Our target was the SCP-like extracellular protein from Cyanophyceae: MLASHNRYRTELNLPPLRWSDQLAQNAQGWANELAARGGRRLVHSQGTGEGENLWMGTSGYFSYDDMVAGWGDEKRHFRPGTFPNVSTTGNWADVGHYTQIIWRDTTHVGCALSTAGGNDILVCRYSPPGNYYGRRVY

The starting antibody Fv, its heavy (HC) and light (LC) chains each numbered sequentially, was: VH: QVQLVQSGAEVKKPGASVKVSCKASGYTFTYYAIHWVRQAPGQGLEWMGWITPEDGTPNYAQKVQGRVTMTADTSTSTAYMDLRSLRSDDTAVYYCARQDDRYGLSVWGQGTTVTVSS VL: DIVMTQTPLSLSVTPGQPASISCKSSQSVLGWGGRTLLYWYLQKPGQPPQLLIYEGSNRFSGVPDRFSGSGSGTDFTLKISRVEAEDVGIYYCMQLATASMTFGQGTKVEIK

Predicted structure:
Amino acid sequence: MLASHNRYRTELNLPPLRWSDQLAQNAQGWANELAARGGRRLVHSQGTGEGENLWMGTSGYFSYDDMVAGWGDEKRHFRPGTFPNVSTTGNWADVGHYTQIIWRDTTHVGCALSTAGGNDILVCRYSPPGNYYGRRVY
Amino acid sequence: QVQLVQSGAEVKKPGASVKVSCKASGYTFTYYAIHWVRQAPGQGLEWMGWITPEDGTPNYAQKVQGRVTMTADTSTSTAYMDLRSLRSDDTAVYYCARQDDRYGLSVWGQGTTVTVSS
Amino acid sequence: DIVMTQTPLSLSVTPGQPASISCKSSQSVLGWGGRTLLYWYLQKPGQPPQLLIYEGSNRFSGVPDRFSGSGSGTDFTLKISRVEAEDVGIYYCMQLATASMTFGQGTKVEIK
Repeated sequence: MLASHNRYRTELNLPPLRWSDQLAQNAQGWANELAARGGRRLVHSQGTGEGENLWMGTSGYFSYDDMVAGWGDEKRHFRPGTFPNVSTTGNWADVGHYTQIIWRDTTHVGCALSTAGGNDILVCRYSPPGNYYGRRVY
Repeated sequence: QVQLVQSGAEVKKPGASVKVSCKASGYTFTYYAIHWVRQAPGQGLEWMGWITPEDGTPNYAQKVQGRVTMTADTSTSTAYMDLRSLRSDDTAVYYCARQDDRYGLSVWGQGTTVTVSS
Repeated sequence: DIVMTQTPLSLSVTPGQPASISCKSSQSVLGWGGRTLLYWYLQKPGQPPQLLIYEGSNRFSGVPDRFSGSGSGTDFTLKISRVEAEDVGIYYCMQLATASMTFGQGTKVEIK
């Protein structure tokens, strides 16, 4: 998971993210909560002060690299610039997972997986969080 | 230490223009948006817009759209707010503020009083 | 634009007593990743606003622990557990959840 994130950052000559066990523990807590809810909807956590990327797909079908690539492939629609004007589609949400991965000031990532309802659920947490209006992504 | 220092008080007649400056120091000027917020006498805070210094892209509040121009000079680390076609209800203290990521508008200039009177 | 409605607009408090200020938004102020993009400011007489609470409930550096923020979604509260003379001023909530920022009307806090 860390290496997959840092592939995108290295492309842009950005400092690599470091792994945080605390972020991973926090991510596991939310992944377990989504699983307890049935594992069929992605809902962002609230009030954590951490950035968050969510992924869901058929259990056992996707590797961790596949899951992170699902976020990273958004780069095809990314336009360098100042948030929220960062998508060629006109909607920053179409690139919001990618922009968090490459966020200039983010230094740490931690991720965790849970499984429920036939789905794998990946939660990644980021610190400092990204995707603030009025800031350049990188 | 992060600082925003604004230009001095202005007295203008209706129909004139005013240009307020906001000089930034203690950080990388191009990384953060500068917001402009005004406060009429005895009134609350009113957001006017922001400027993103690196690409010069402004974002204006609807109420002042068409009368305001926000710019940034990266060589001097200075943001500007130019308000045209002044009316008496533009009399206010004008603040600049830097947007920090999760902290919001945590660093403010000292304010610039603009008085519009006949 | 998101309308931010503060109540009360004025509050007169005996020193040492608690105070509570409500801020209600016309829409959710959740940003990307579920972050609460709601902020509280104090403007003391003759000064620029100063940040008290960021992202709903977090005290900014140097802010006394008698200040606390709470709430979620559209309903937020700033509490001062024991009002002191230095707390006099106008309190504003502000949202950063859209590209068009808005402030509440302000709540003036005075000492009886």

All structures and binding outcomes were computed rather than measured.

The first candidate swapped R to F at LC position 35, in CDR-L1. The arginine had rested against target P129 and Y132, hydrogen bonding to Y132 and the G130 backbone. The result was a far looser predicted binder than the incumbent, our best design so far. No reliable pose emerged, but phenylalanine's side chain could not have supplied those bonds.

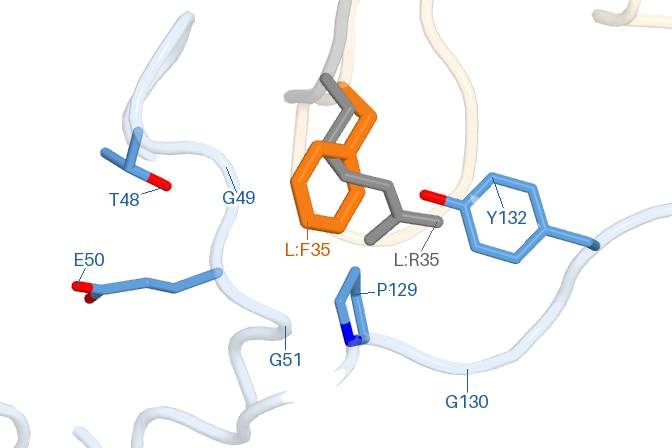
R (gray) to F (orange) at LC position 35, with target residues including P129, G130 and Y132 in blue. Dashes in these pictures mark polar contacts in a single prediction; a bond that most other predictions lack is treated as absent in the text.

Next came W to M at LC position 32, where tryptophan lay against target W92, G96 and N131. This made a much weaker predicted hit. The complex could not be modelled with confidence; perhaps the site needed a flat aromatic ring.

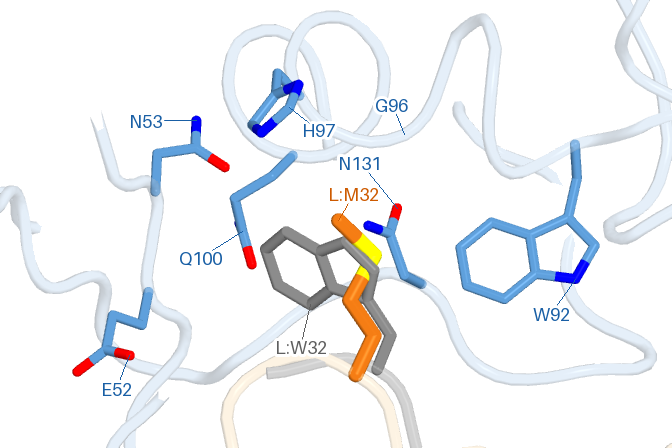
W to M at LC position 32, with target W92, G96 and N131.

In CDR-L3, A to P at LC position 99 replaced an alanine that grazed target Y133. The swap neither helped nor hurt computed binding, so alanine stayed. Proline met Y133 more fully, apparently to little benefit.

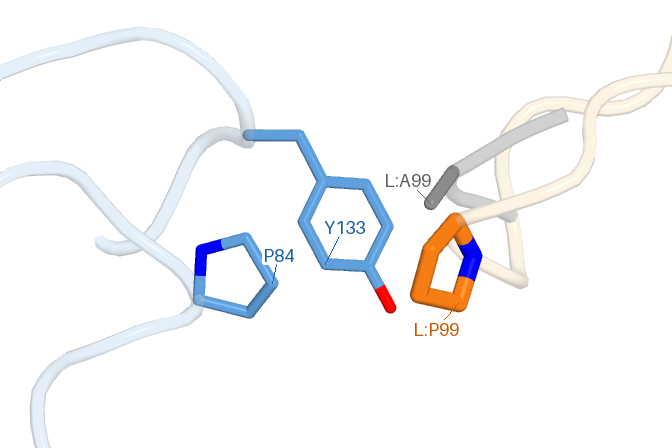
A to P at LC position 99, with target P84 and Y133.

Back in CDR-L1, T to I at LC position 36 changed a residue with no consistent target contact. Engagement was predicted to be enhanced, and this candidate became the incumbent. Isoleucine found no steady partner either. Elsewhere, HC D55 gained a salt bridge to target R136, while HC A33 lost its backbone hydrogen bond to target G134. The benefit may have been indirect.

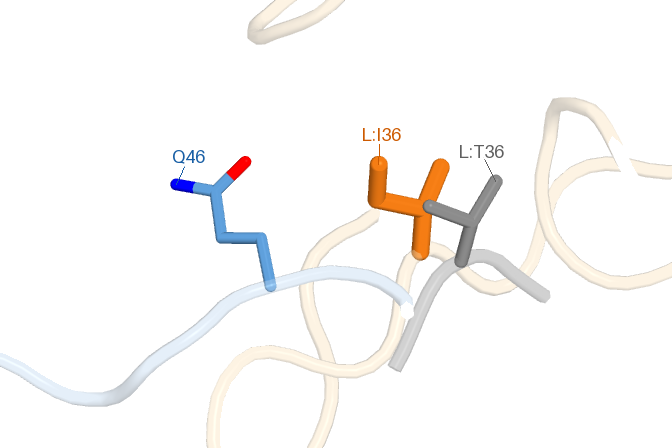
T to I at LC position 36, with target Q46.

In the same loop, L to T at LC position 30 replaced a leucine that leaned on target Q46. Predicted affinity decreased. HC W50 picked up target P84, but threonine only brushed Q46, probably being too short to cover it.

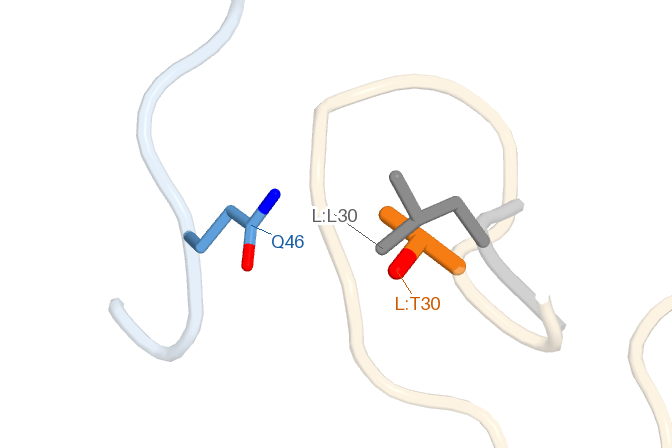
L to T at LC position 30, with target Q46.

R to F at LC position 35 then returned, now beside LC I36, again replacing the partner of target P129, G130 and Y132. The candidate was modelled as a far looser binder than the incumbent. Phenylalanine settled against target G49, E50, G51 and P129, and HC D101 gained packing with target R135. Those contacts apparently could not replace arginine's hydrogen bonds.

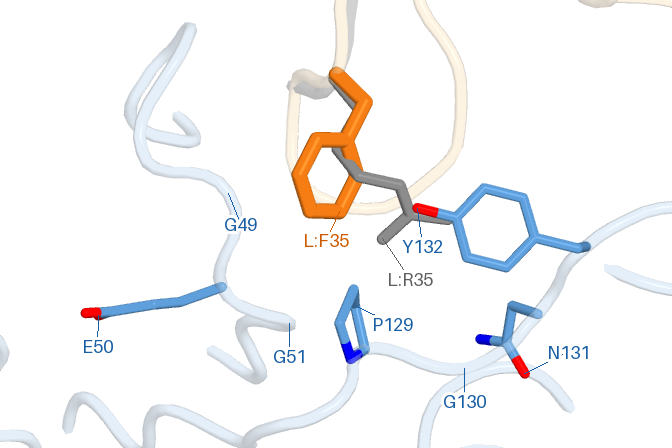
R to F at LC position 35, with target G49, E50, G51, P129 and Y132.

Over in CDR-H1, Y to L at HC position 32 replaced a ring lying against target R135. This gave a stronger predicted hit and was carried forward. Leucine kept that contact, and HC D101 also packed against R135. New hydrogen bonds joined HC T52 to the target G134 backbone and LC W32 to target N53. The smaller side chain may have let neighbouring loops settle closer.

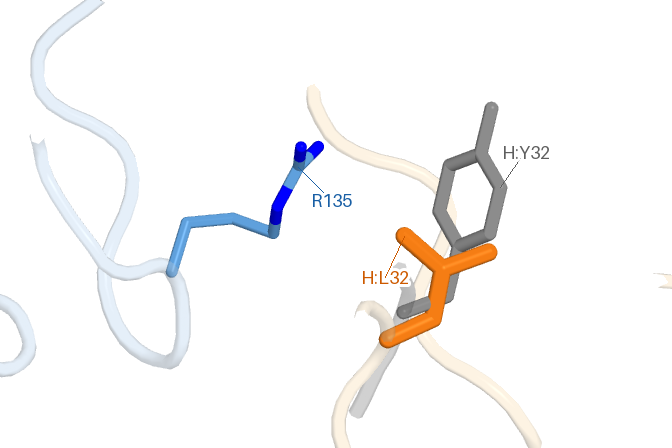
Y to L at HC position 32, with target R135.

G to N at LC position 33 added a side chain where CDR-L1 skimmed target H44, S45 and E52. It hurt computed binding badly. With no trustworthy pose to inspect, crowding was only a plausible explanation.

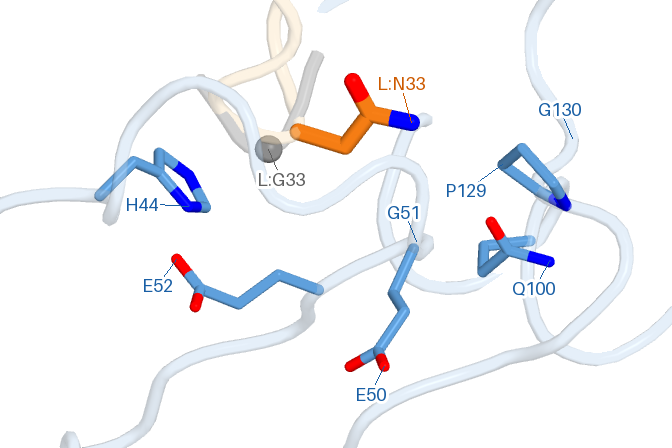
G to N at LC position 33, with target H44, G51 and E52.

G to S at LC position 33 put a smaller side chain at that same glancing contact. Engagement was predicted to be severely impaired. Serine pressed against target E52, and neighbouring LC W32 lost its hydrogen bonds to target N53 and the E52 backbone. Even this modest addition seemed to displace the loop.

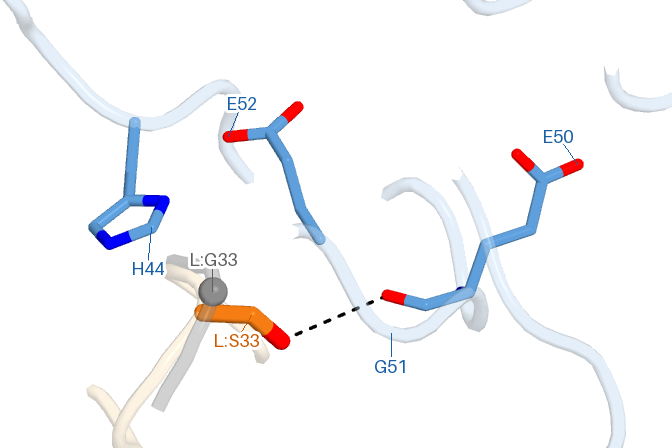
G to S at LC position 33, with target H44 and E52.

In CDR-H2, E to Q at HC position 54 neutralised a glutamate that formed salt bridges with target R104 and R136. Modelled affinity fell. Glutamine still lay against R136 but made neither bridge, suggesting that charge mattered beyond shape.

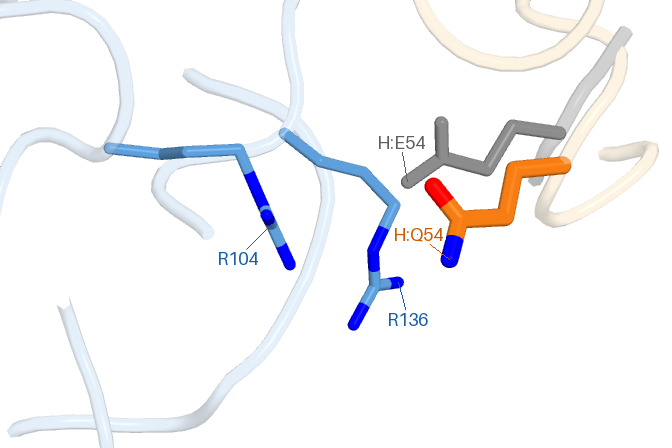
E to Q at HC position 54, with target R104 and R136.

In CDR-H3 came D to V at HC position 101. The aspartate touched target Y132 and formed a salt bridge with R135, while sitting near the target's like-charged D105. The result was a far looser predicted binder. No dependable pose was found; losing the bridge probably outweighed any relief from repulsion.

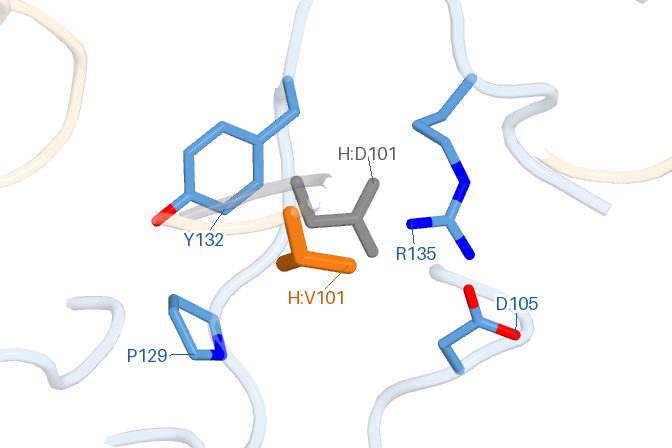
D to V at HC position 101, with target D105, Y132 and R135.

A to F at LC position 99 enlarged an alanine that by now nestled against target P84 and Y133. The candidate was a weaker predicted hit than the incumbent. Phenylalanine kept P84 but lost Y133. Since proline had been tolerated, the site seemed to suit compact residues.

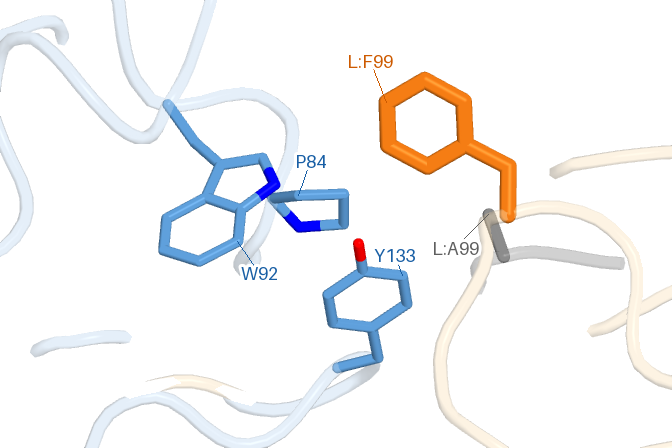
A to F at LC position 99, with target P84, W92 and Y133.

Nearby in CDR-L3, L to W at LC position 96 replaced a leucine that scarcely reached target Y133. The swap helped computed binding and joined the incumbent. Tryptophan lay against Y133, and HC T57 gained contact with target T82. The broad ring presumably helped offset the losses: HC E54's salt bridge to target R136, and LC W32's hydrogen bonds to target E52 and N53.

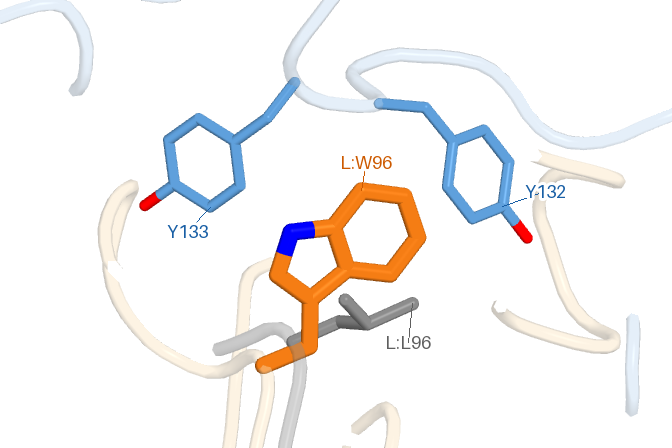
L to W at LC position 96, with target Y132 and Y133.

W to Y at LC position 32 exchanged the ring then touching target W92, G96, H97 and N131. Engagement was predicted to be enhanced, and the swap was kept. Tyrosine fitted against target G51, W92, Q100 and N131, hydrogen bonding to N53, Q100 and the E52 backbone. Meanwhile, HC R102 shifted from target Y132 to P129. Unlike methionine, tyrosine preserved an aromatic face, and its hydroxyl likely suited the polar groups around it.

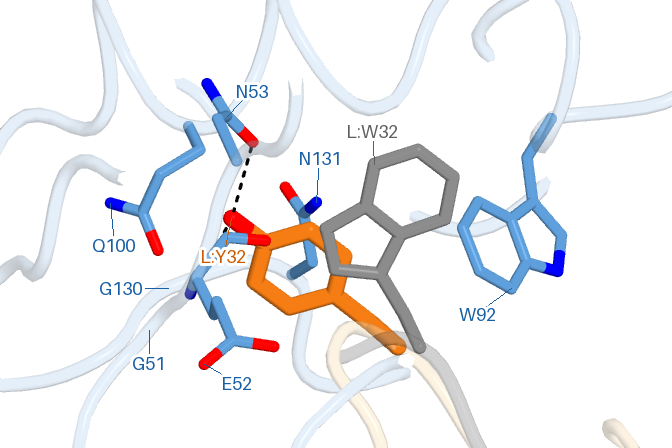
W to Y at LC position 32, with target E52, N53, W92 and Q100.

Q to N at HC position 99 shortened a CDR-H3 side chain that hydrogen bonded to the backbone of target Y133. Predicted affinity was maintained, and the incumbent kept its glutamine. Asparagine made the same bond, so either amide seemed able to reach. Other changes may have cancelled out: HC A33 gained contact with target G134, for example, while LC G34 and R35 each lost a hydrogen bond.

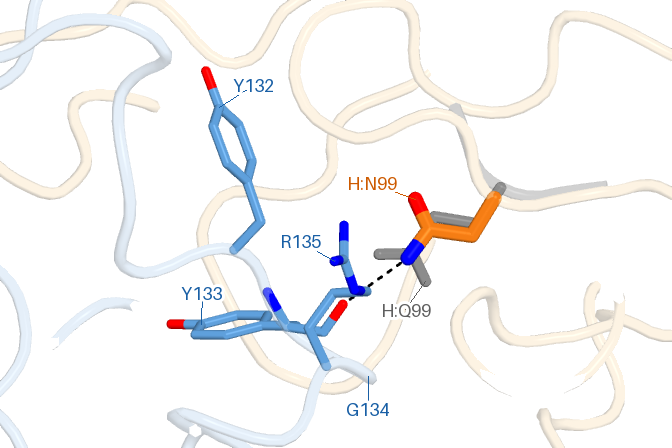
Q to N at HC position 99, with target Y133 and G134.

G to H at LC position 33 placed a ring where glycine lightly touched target H44, S45 and E52. The candidate was modelled as a far looser binder than the incumbent. Histidine made only faint contacts, while LC Y32 lost its packing with target G51 and its bond to the E52 backbone. Together with asparagine and serine, this suggested that the loop needed glycine's small size or backbone freedom.

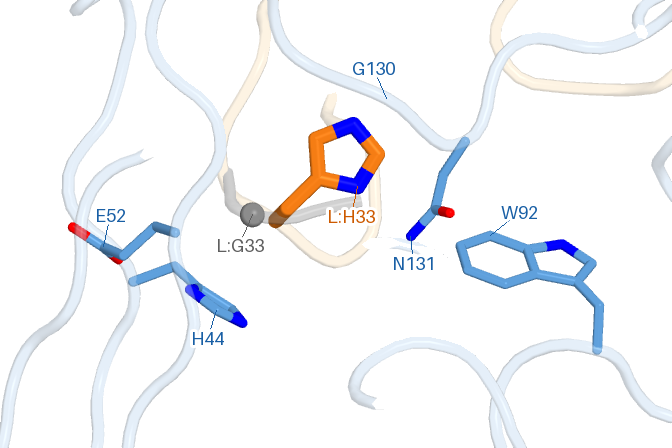
G to H at LC position 33, with target H44, E52, W92 and N131.

The best design overall carried Y to L at HC position 32, and three LC swaps: W to Y at position 32, T to I at position 36 and L to W at position 96. It was predicted, with a confidently modelled interface, to bind far better than the start: VH: QVQLVQSGAEVKKPGASVKVSCKASGYTFTYLAIHWVRQAPGQGLEWMGWITPEDGTPNYAQKVQGRVTMTADTSTSTAYMDLRSLRSDDTAVYYCARQDDRYGLSVWGQGTTVTVSS VL: DIVMTQTPLSLSVTPGQPASISCKSSQSVLGYGGRILLYWYLQKPGQPPQLLIYEGSNRFSGVPDRFSGSGSGTDFTLKISRVEAEDVGIYYCMQWATASMTFGQGTKVEIK

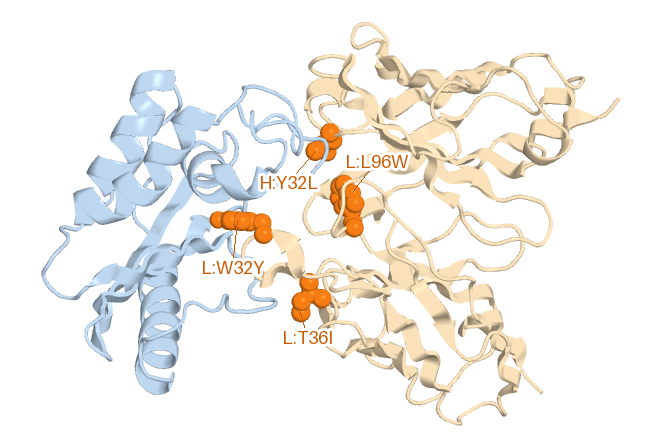
The whole final complex, with the target pale blue, the binder pale orange and side chains that differ from the start as orange spheres.

So what did this target want? In CDR-L1, the predictions favored a hydrogen-bonding aromatic at LC 32, with tyrosine reaching target E52, N53, W92 and Q100. They favored glycine at LC 33, arginine at LC 35 to bond with target G130 through Y132, and leucine at LC 30 against target Q46. Isoleucine was preferred at LC 36, where it touched target G47 in the final model. In CDR-L3, they favored a large aromatic at LC 96 against target Y133 and a compact residue at LC 99 beside target P84.

On the heavy chain, the predictions favored acids facing the target's arginines: HC E54 with R104, HC D55 with R136 and HC D101 with R135. Leucine suited HC 32, and either amide at HC 99 held the target Y133 backbone. HC W50 and T52, never varied, added contacts around target T82, P84 and G134. The changes to avoid, by these predictions, were neutralising HC 54 or 101, shortening LC 30, removing the ring at LC 32, adding a side chain at LC 33, trading hydrogen bonds for packing at LC 35 and putting a bulky ring at LC 99.